Design review of a nanobody against ThiS

The nanobody covers a patch of beta strands and adjoining loops on the sulfur carrier protein ThiS, where hydrophobic side chains lie among glutamates and exposed backbone. Every structure and binding outcome here comes from computation, with nothing measured. Numbering is sequential along each chain and follows no antibody scheme.

Target sequence: MNISVNGEPREVAPGTALDALVGTLTAAPSGVAAALNETVVPRARWSATALADGDRVEILTAVQGG

Starting nanobody: EVQLLESGGGEVQPGGSLRLSCAASGFTDDVDFSSWYRQAPGKQREWVSTIFSNGGTRYAESVKGRFTISRDNAKNTLYLQMSSLRAEDTAVYYCAKRVFKMEDGEAVGTVSRYWGQGTLVTVKP

Structure prediction before any mutation:
């Protein structure tokens, strides 16, 4: 399925959860926020947040580019 | 209303230099991260560089040591100084901003992303 991450197209396996996606992009255990379709998703909910085709994800860190 | 307008693109010889500008208007007191992206013909848009609200900077590996992102807050203008340009740097360059609120050190609520129209940079073969 096709999503975007920080404004760039990306293909992920169907059923991918937000925590798995974030893990592929950064190993940092803290200082990372994520938004799905413009809404911030609290870290506690990342593993229960399944991605869908066409979703827009923003990964925010103090030191990560993009 | 929010606007981003790039300028400074053009044709340049390999090894040359160019400075891009992005004038920003209509942004509020929210925290922002400002970035440059580029899209070469037939390729997906790719991240180039980001400057954070605290002034920290990050670069894609392909441009480290050759490009410098900076900002003039008094003019609300983002810059990308490009040097040692190569044919593979040919692309339309976009500035982008992510705007969000911070609460207790964490982003909250919503995150908005804004794009400029783009400015073409051509590095001759």
């Amino acid at each position: 399925m096709n999503i975007s991450v920080n404004g760039e197209p990306r293909e992920v396996a169907p059923g991918t959860a937000l925590d798995a996606l974030v893990g592929t992009l950064t190993a940092a255990p803290s200082g990372v926020a994520a938004a799905l379709n413009e809404t911030v998703v609290p870290r506690a909910r990342w593993s229960a947040t399944a991605l869908a085709d066409g979703d827009r994800v923003e990964i925010l860190t103090a030191v990560q580019g993009g | 209303e929010v606007q981003l307008l790039e300028s400074g693109g053009g044709e340049v010889q390999p090894g040359g230099s160019l400075r891009l500008s992005c004038a920003a208007s209509g942004f509020t007191d929210d925290v922002d991260f400002s970035s440059w992206y580029r899209q070469a013909p037939g390729k997906q848009r790719e991240w180039v560089s980001t400057i954070f609200s605290n002034g920290g900077t990050r670069y894609a590996e392909s441009v480290k040591g050759r490009f410098t992102i900076s900002r003039d807050n008094a003019k609300n203008t983002l810059y990308l100084q490009m040097s040692s340009l190569r044919a593979e740097d040919t692309a339309v360059y976009y500035c982008a901003k992510r705007v969000f609120k911070m609460e207790d050190g964490e982003a909250v609520g919503t995150v908005s992303r804004y794009w400029g129209q783009g400015t073409l940079v051509t590095v001759k073969p």

Each step mutates the incumbent, the best design so far, and every mutated residue belongs to the binder.

Step 1 changes Phe52 to Lys in CDR2, with Arg98 to Lys and Val108 to Met in CDR3, and scores below the starting design. Arg98 originally forms a salt bridge with target Glu58 and hydrogen bonds to target Asn6 and the Ile59 backbone. Lysine keeps the charge but may not reproduce that network. The variant has no reliable pose to confirm this.

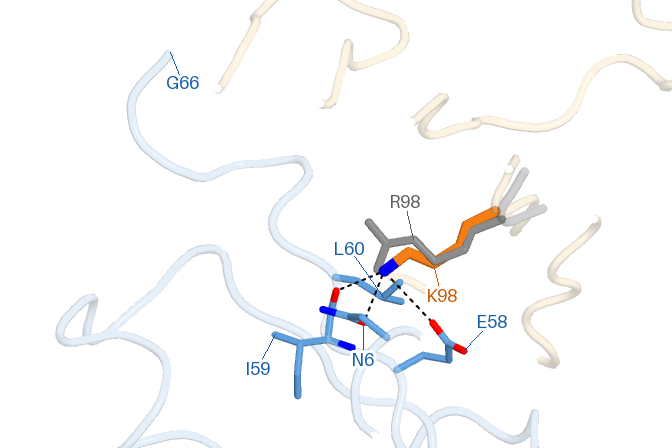
Arg98 to Lys beside target Asn6, Glu58 and Ile59, with the old side chain gray, the new one orange and target residues blue. In every panel, a dashed line is a polar contact in that particular model; only those that persist from model to model count as bonds in the text.

Step 2, Phe52 to Leu, Arg58 to Val and Arg113 to Tyr, ranks lower. The original CDR2 pair rests against target Gln64, while Arg113 in CDR3 pairs with target Glu58. The new placement is uncertain, but neutral tyrosine cannot supply that salt bridge.

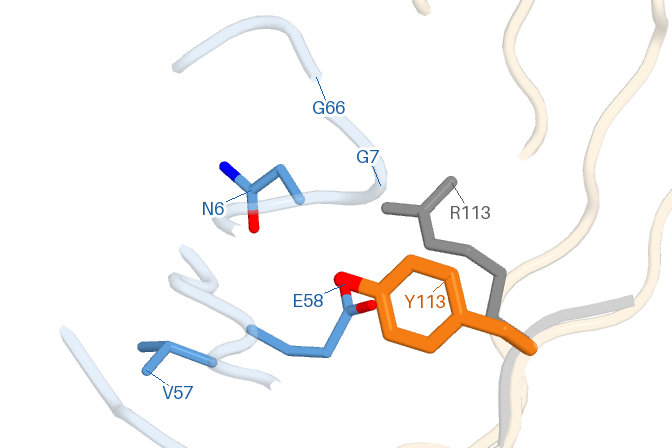
Arg113 to Tyr, overlaid on the earlier pose, near target Asn6 and Glu58.

Step 3 combines Phe52 to Val, Val111 to Tyr and Arg113 to Asn, and is predicted to impair binding. Val111 in CDR3 nestles against target Ala35, Glu58 and Leu60, its backbone bonded to that of target Glu38. Tyrosine may be too large here, though no dependable structure emerges.

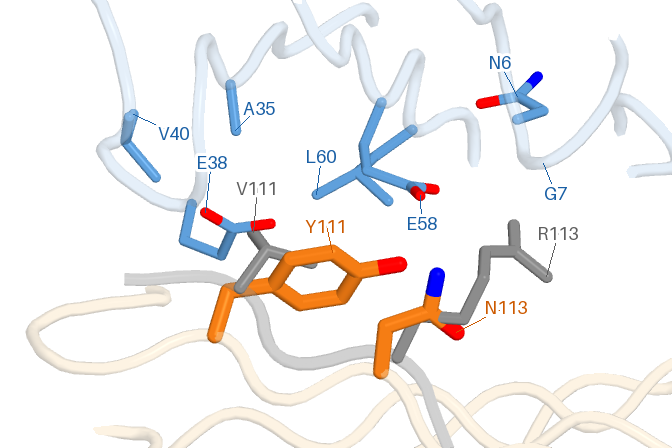
Val111 to Tyr and Arg113 to Asn, overlaid on the earlier pose, near target Ala35, Glu38 and Glu58.

In step 4, Phe100 to Tyr, Gly109 to Phe and Arg113 to Lys score below the incumbent. Phe100 touches target Leu60, and Gly109 pairs with the backbone of target Val40. A hydroxyl on a hydrophobic contact or bulk at the glycine could disturb CDR3, but the variant's contacts are unresolved.

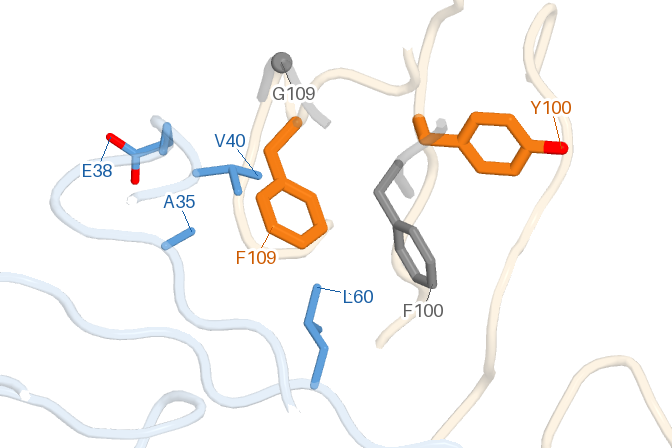
Phe100 to Tyr and Gly109 to Phe, overlaid on the earlier pose, near target Val40 and Leu60.

Step 5 pairs Arg98 to His with Arg113 to Leu and ranks lower. Both arginines that engage target Glu58 disappear together, which may explain why the binder finds no convincing placement.

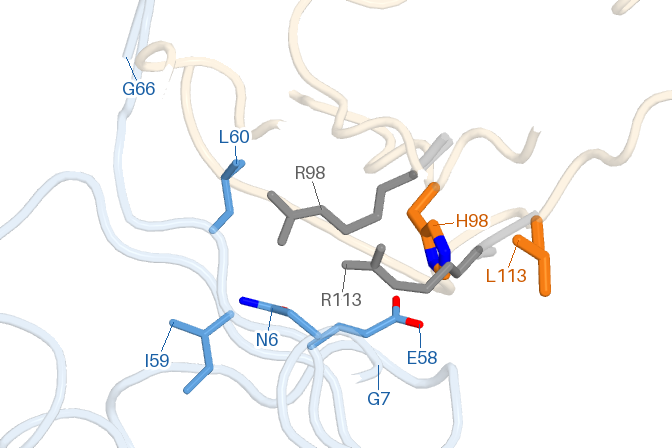
Arg98 to His and Arg113 to Leu around target Asn6 and Glu58.

Step 6, Ala107 to Met, Thr110 to Leu and Val111 to Lys, scores below the start, which remains the incumbent. Ala107 and Thr110 only graze the target around Val40. Putting a charge in Val111's largely hydrophobic seat is a plausible cost, although the pose is too uncertain to tell.

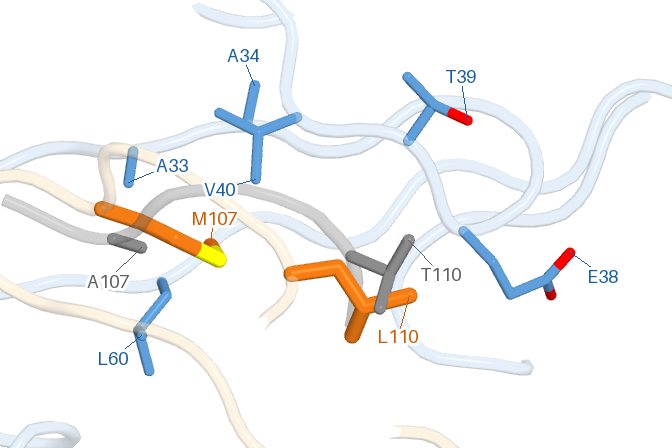
Ala107 to Met and Thr110 to Leu near target Ala33, Thr39 and Val40.

Step 7 changes Ser53 to Pro and Phe100 to Trp, ranks higher and becomes the incumbent. Pro53 in CDR2 reaches target Leu60, whereas serine has no steady contact. Trp100 keeps phenylalanine's contact with Leu60 and extends over target Ala33, Ala34, Ala35, Val40 and Glu58. The small alanines probably leave room for a broad ring, though the two mutations cannot be credited separately. Binder Arg113 also gains a salt bridge to target Glu38.

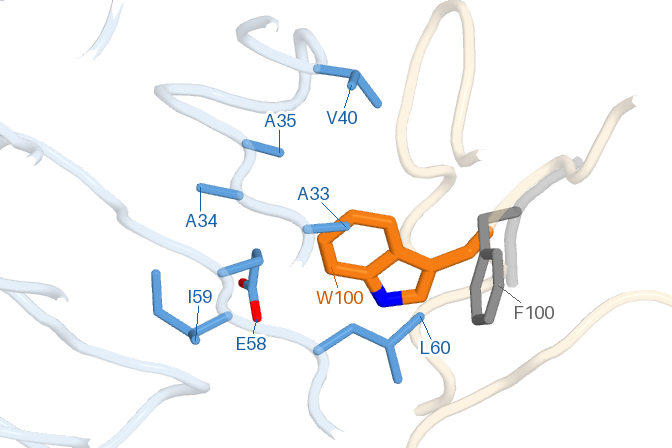
Phe100 to Trp among target Ala33, Ala34, Ala35, Val40 and Leu60.

Step 8, Phe33 to Val, Phe52 to Met and Arg58 to Tyr, scores about level with the incumbent and is not kept. In CDR1, Val33 gives up most of phenylalanine's packing against target Asn6, Ile59 and Leu60, while Tyr58 loses a salt bridge to target Glu8. Met52 trades target Gln64 for Leu60, perhaps compensating.

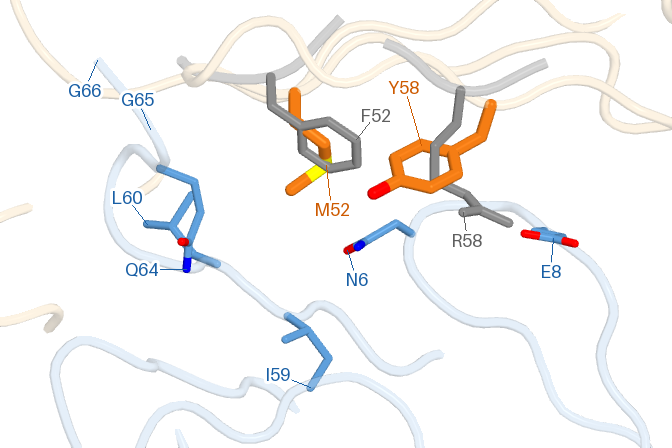
Phe52 to Met and Arg58 to Tyr near target Asn6, Glu8 and Leu60.

With Arg98 to Lys, Trp100 to Arg and Val108 to Phe, step 9 ranks far lower. No trustworthy pose results, but arginine seems a poor substitute for tryptophan on a mostly nonpolar patch. Val108 has only a glancing contact with target Val40 to lose.

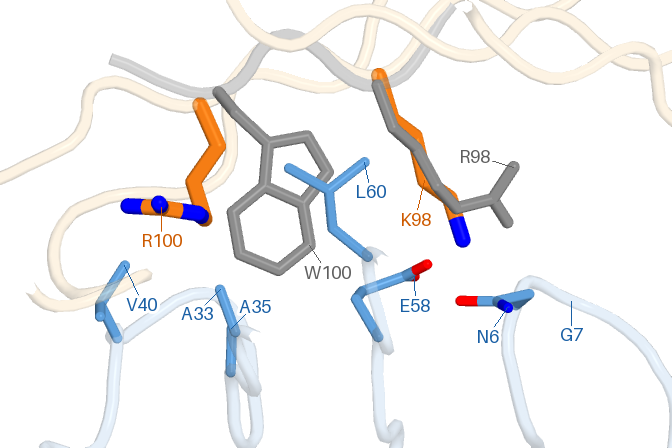
Trp100 to Arg and Arg98 to Lys, overlaid on the earlier pose, near target Ala35, Glu58 and Leu60.

Step 10, Arg58 to Thr and Val111 to Tyr, scores far below the incumbent. The variant cannot be placed reliably. Since step 8 tolerates losing the bridge from Arg58 to target Glu8, suspicion falls on tyrosine, which may disrupt the backbone pairing with target Glu38.

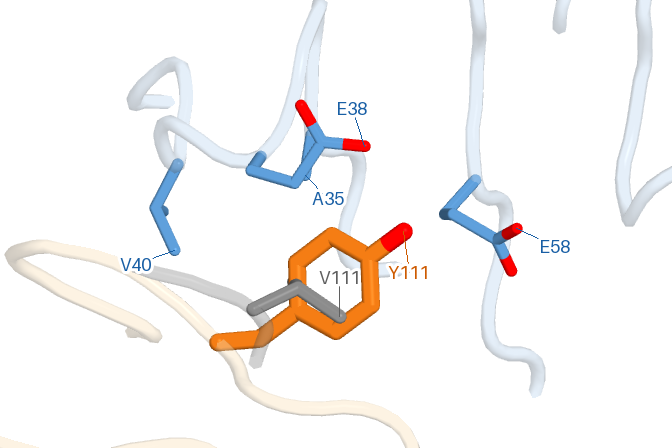
Val111 to Tyr beside target Ala35, Glu38 and Glu58.

Step 11 changes Trp100 to Phe and Val111 to Phe, and is predicted to impair binding severely. It shrinks the ring covering the target's alanines and again puts an aromatic residue at the Glu38 backbone pairing. Either could hurt, and there is no clear structure to distinguish them.

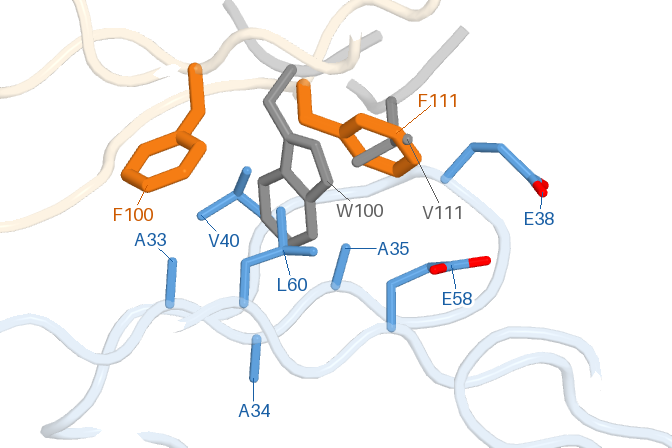
Trp100 to Phe and Val111 to Phe near target Ala35, Glu38 and Leu60.

Step 12, Asp32 to Ser, Phe52 to Gln and Ala107 to Pro, scores far above the incumbent and replaces it. Pro107 lies against target Ala33, where alanine touches Val40, and may stiffen CDR3. Gln52 loses phenylalanine's contact with target Asn6 and merely brushes Gln64. Binder position 32 has no steady contact either way, though removing its negative charge may suit this acidic surface. Elsewhere, framework Tyr37 and Trp47 gain contacts with target Gly7 and Pro9, respectively. These modest changes do not explain so large a gain.

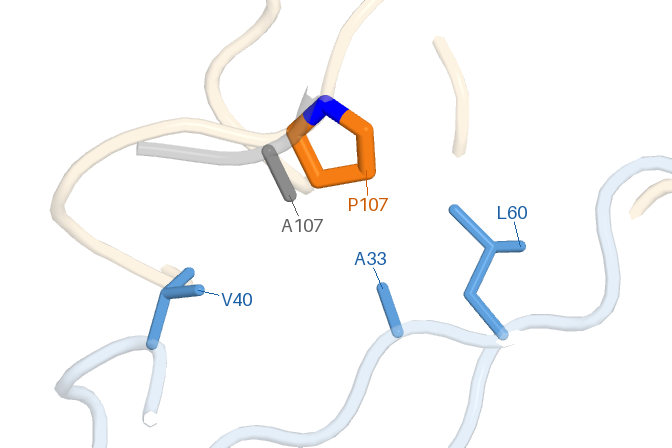
Ala107 to Pro near target Ala33, Val40 and Leu60.

In step 13, Arg98 to Lys, Pro107 to Tyr and Thr110 to Tyr rank far lower. The incumbent's Arg98 links target Glu58 with the Asn6 backbone. Altering that link, freeing the loop from proline or crowding target Glu38 and Val40 could each contribute, but the new arrangement is uncertain.

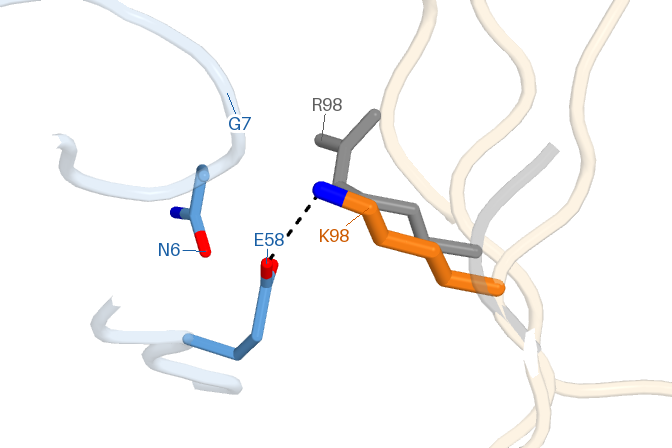
Arg98 to Lys beside target Asn6, Gly7 and Glu58.

Step 14 brings Phe33 to Asn, Arg98 to Asp and Arg113 to Glu, and scores far below the incumbent. Acids replace the arginines paired with target Glu58 and Glu38, and the ring against target Asn6 and Leu60 is removed. Repulsion is a likely factor, although no firm pose shows it.

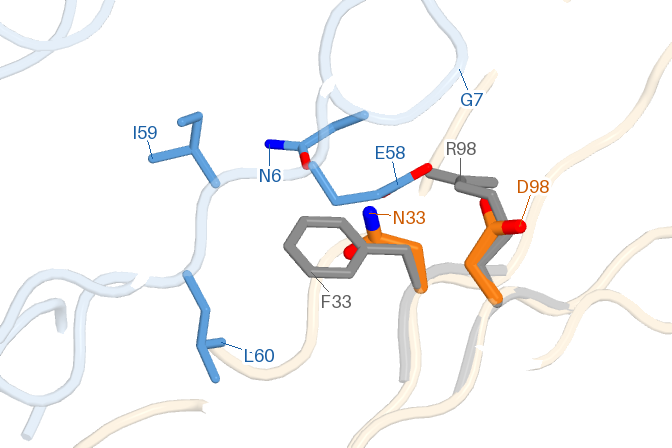
Phe33 to Asn and Arg98 to Asp, overlaid on the earlier pose, near target Asn6, Glu58 and Leu60.

Step 15, Phe33 to Tyr, Arg98 to His and Met102 to Phe, is predicted to improve binding and is carried forward. Tyr33 retains the ring's packing and adds hydrogen bonds to target Asn6 and Glu58. His98 hydrogen bonds to Glu58 in place of the salt bridge, and Phe102 reaches target Leu60, where methionine makes no steady contact. Binder Gln52 now bonds to the backbone of target Ile59 and Thr61, while the framework contacts gained in step 12 lapse. Histidine may fare differently than in step 5 because Tyr33 shares the work and Arg113 remains.

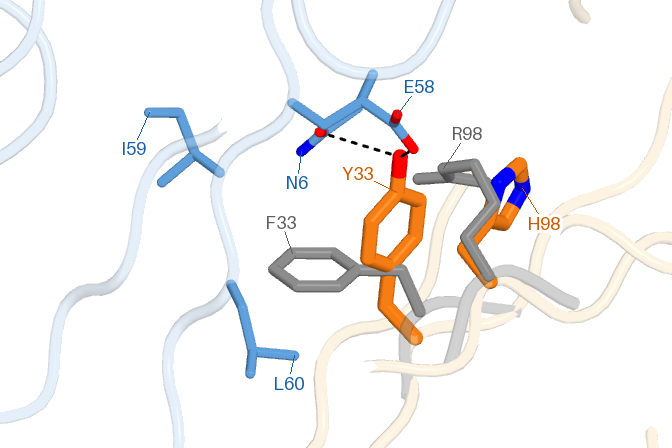
Phe33 to Tyr and Arg98 to His near target Asn6, Glu58 and Leu60, with the old binder overlaid on the new pose.

Step 16 pairs Asn54 to Ala with His98 to Lys and ranks far lower. Asn54 in CDR2 holds target Thr61 through packing and hydrogen bonds, including a backbone pairing, whereas alanine only skims that region. Lys98 forms a salt bridge with target Glu58, but binder Val111 loses its contact there. Releasing Thr61 is a plausible cause, though lysine may share the blame.

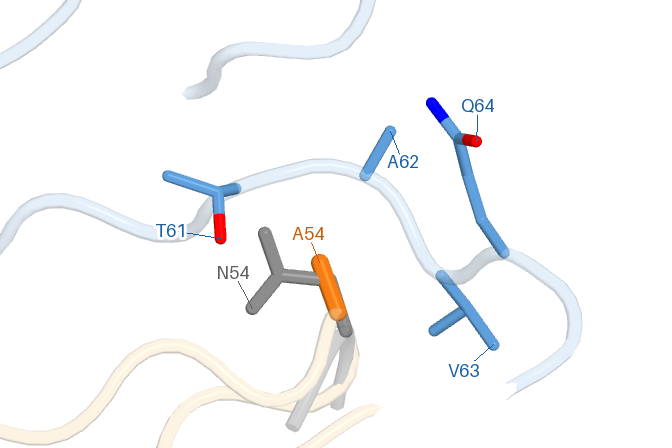
Asn54 to Ala beside target Thr61, Ala62, Val63 and Gln64.

The best design is that of step 15, which also carries the mutations of steps 7 and 12. It ranks far higher than the start, and its interface is predicted with confidence.

Final nanobody: EVQLLESGGGEVQPGGSLRLSCAASGFTDDVSYSSWYRQAPGKQREWVSTIQPNGGTRYAESVKGRFTISRDNAKNTLYLQMSSLRAEDTAVYYCAKHVWKFEDGEPVGTVSRYWGQGTLVTVKP

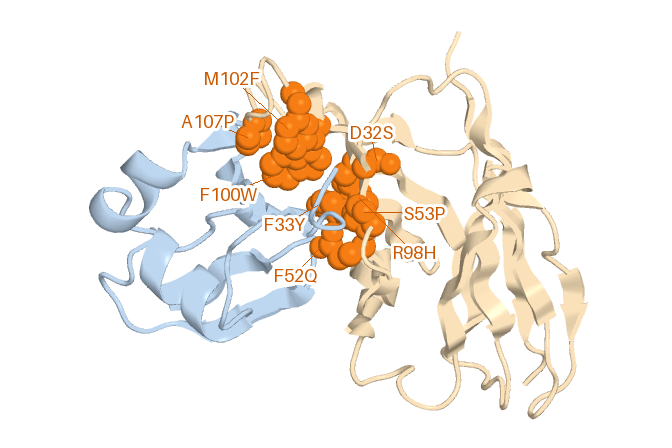
The whole final complex, with the target pale blue, the binder pale orange and side chains that differ from the start as orange spheres.

The predictions favor broad hydrophobic cover of the target's strands: Trp100 over target Ala33 to Ala35 and Val40, Phe102 and Pro53 against target Leu60, and Pro107 beside target Ala33. Around this they favor hydrogen bonding side chains, with Tyr33 and His98 meeting target Glu58, and Gln52 and Asn54 holding the target strand at Ile59 and Thr61. Framework Trp47 covers target Gly7 and Glu8, while compact Gly109 and Val111 pair with the target backbone at Val40 and Glu38.

They disfavor aromatic or charged replacements for binder Val111, arginine at 100, alanine at 54 and acids facing the target's glutamates. Every variant with Lys98 or without Arg113 also ranks lower, although Arg113 is not among the final design's main contacts. Because no mutation is tested alone, these preferences are best supported in the combinations described.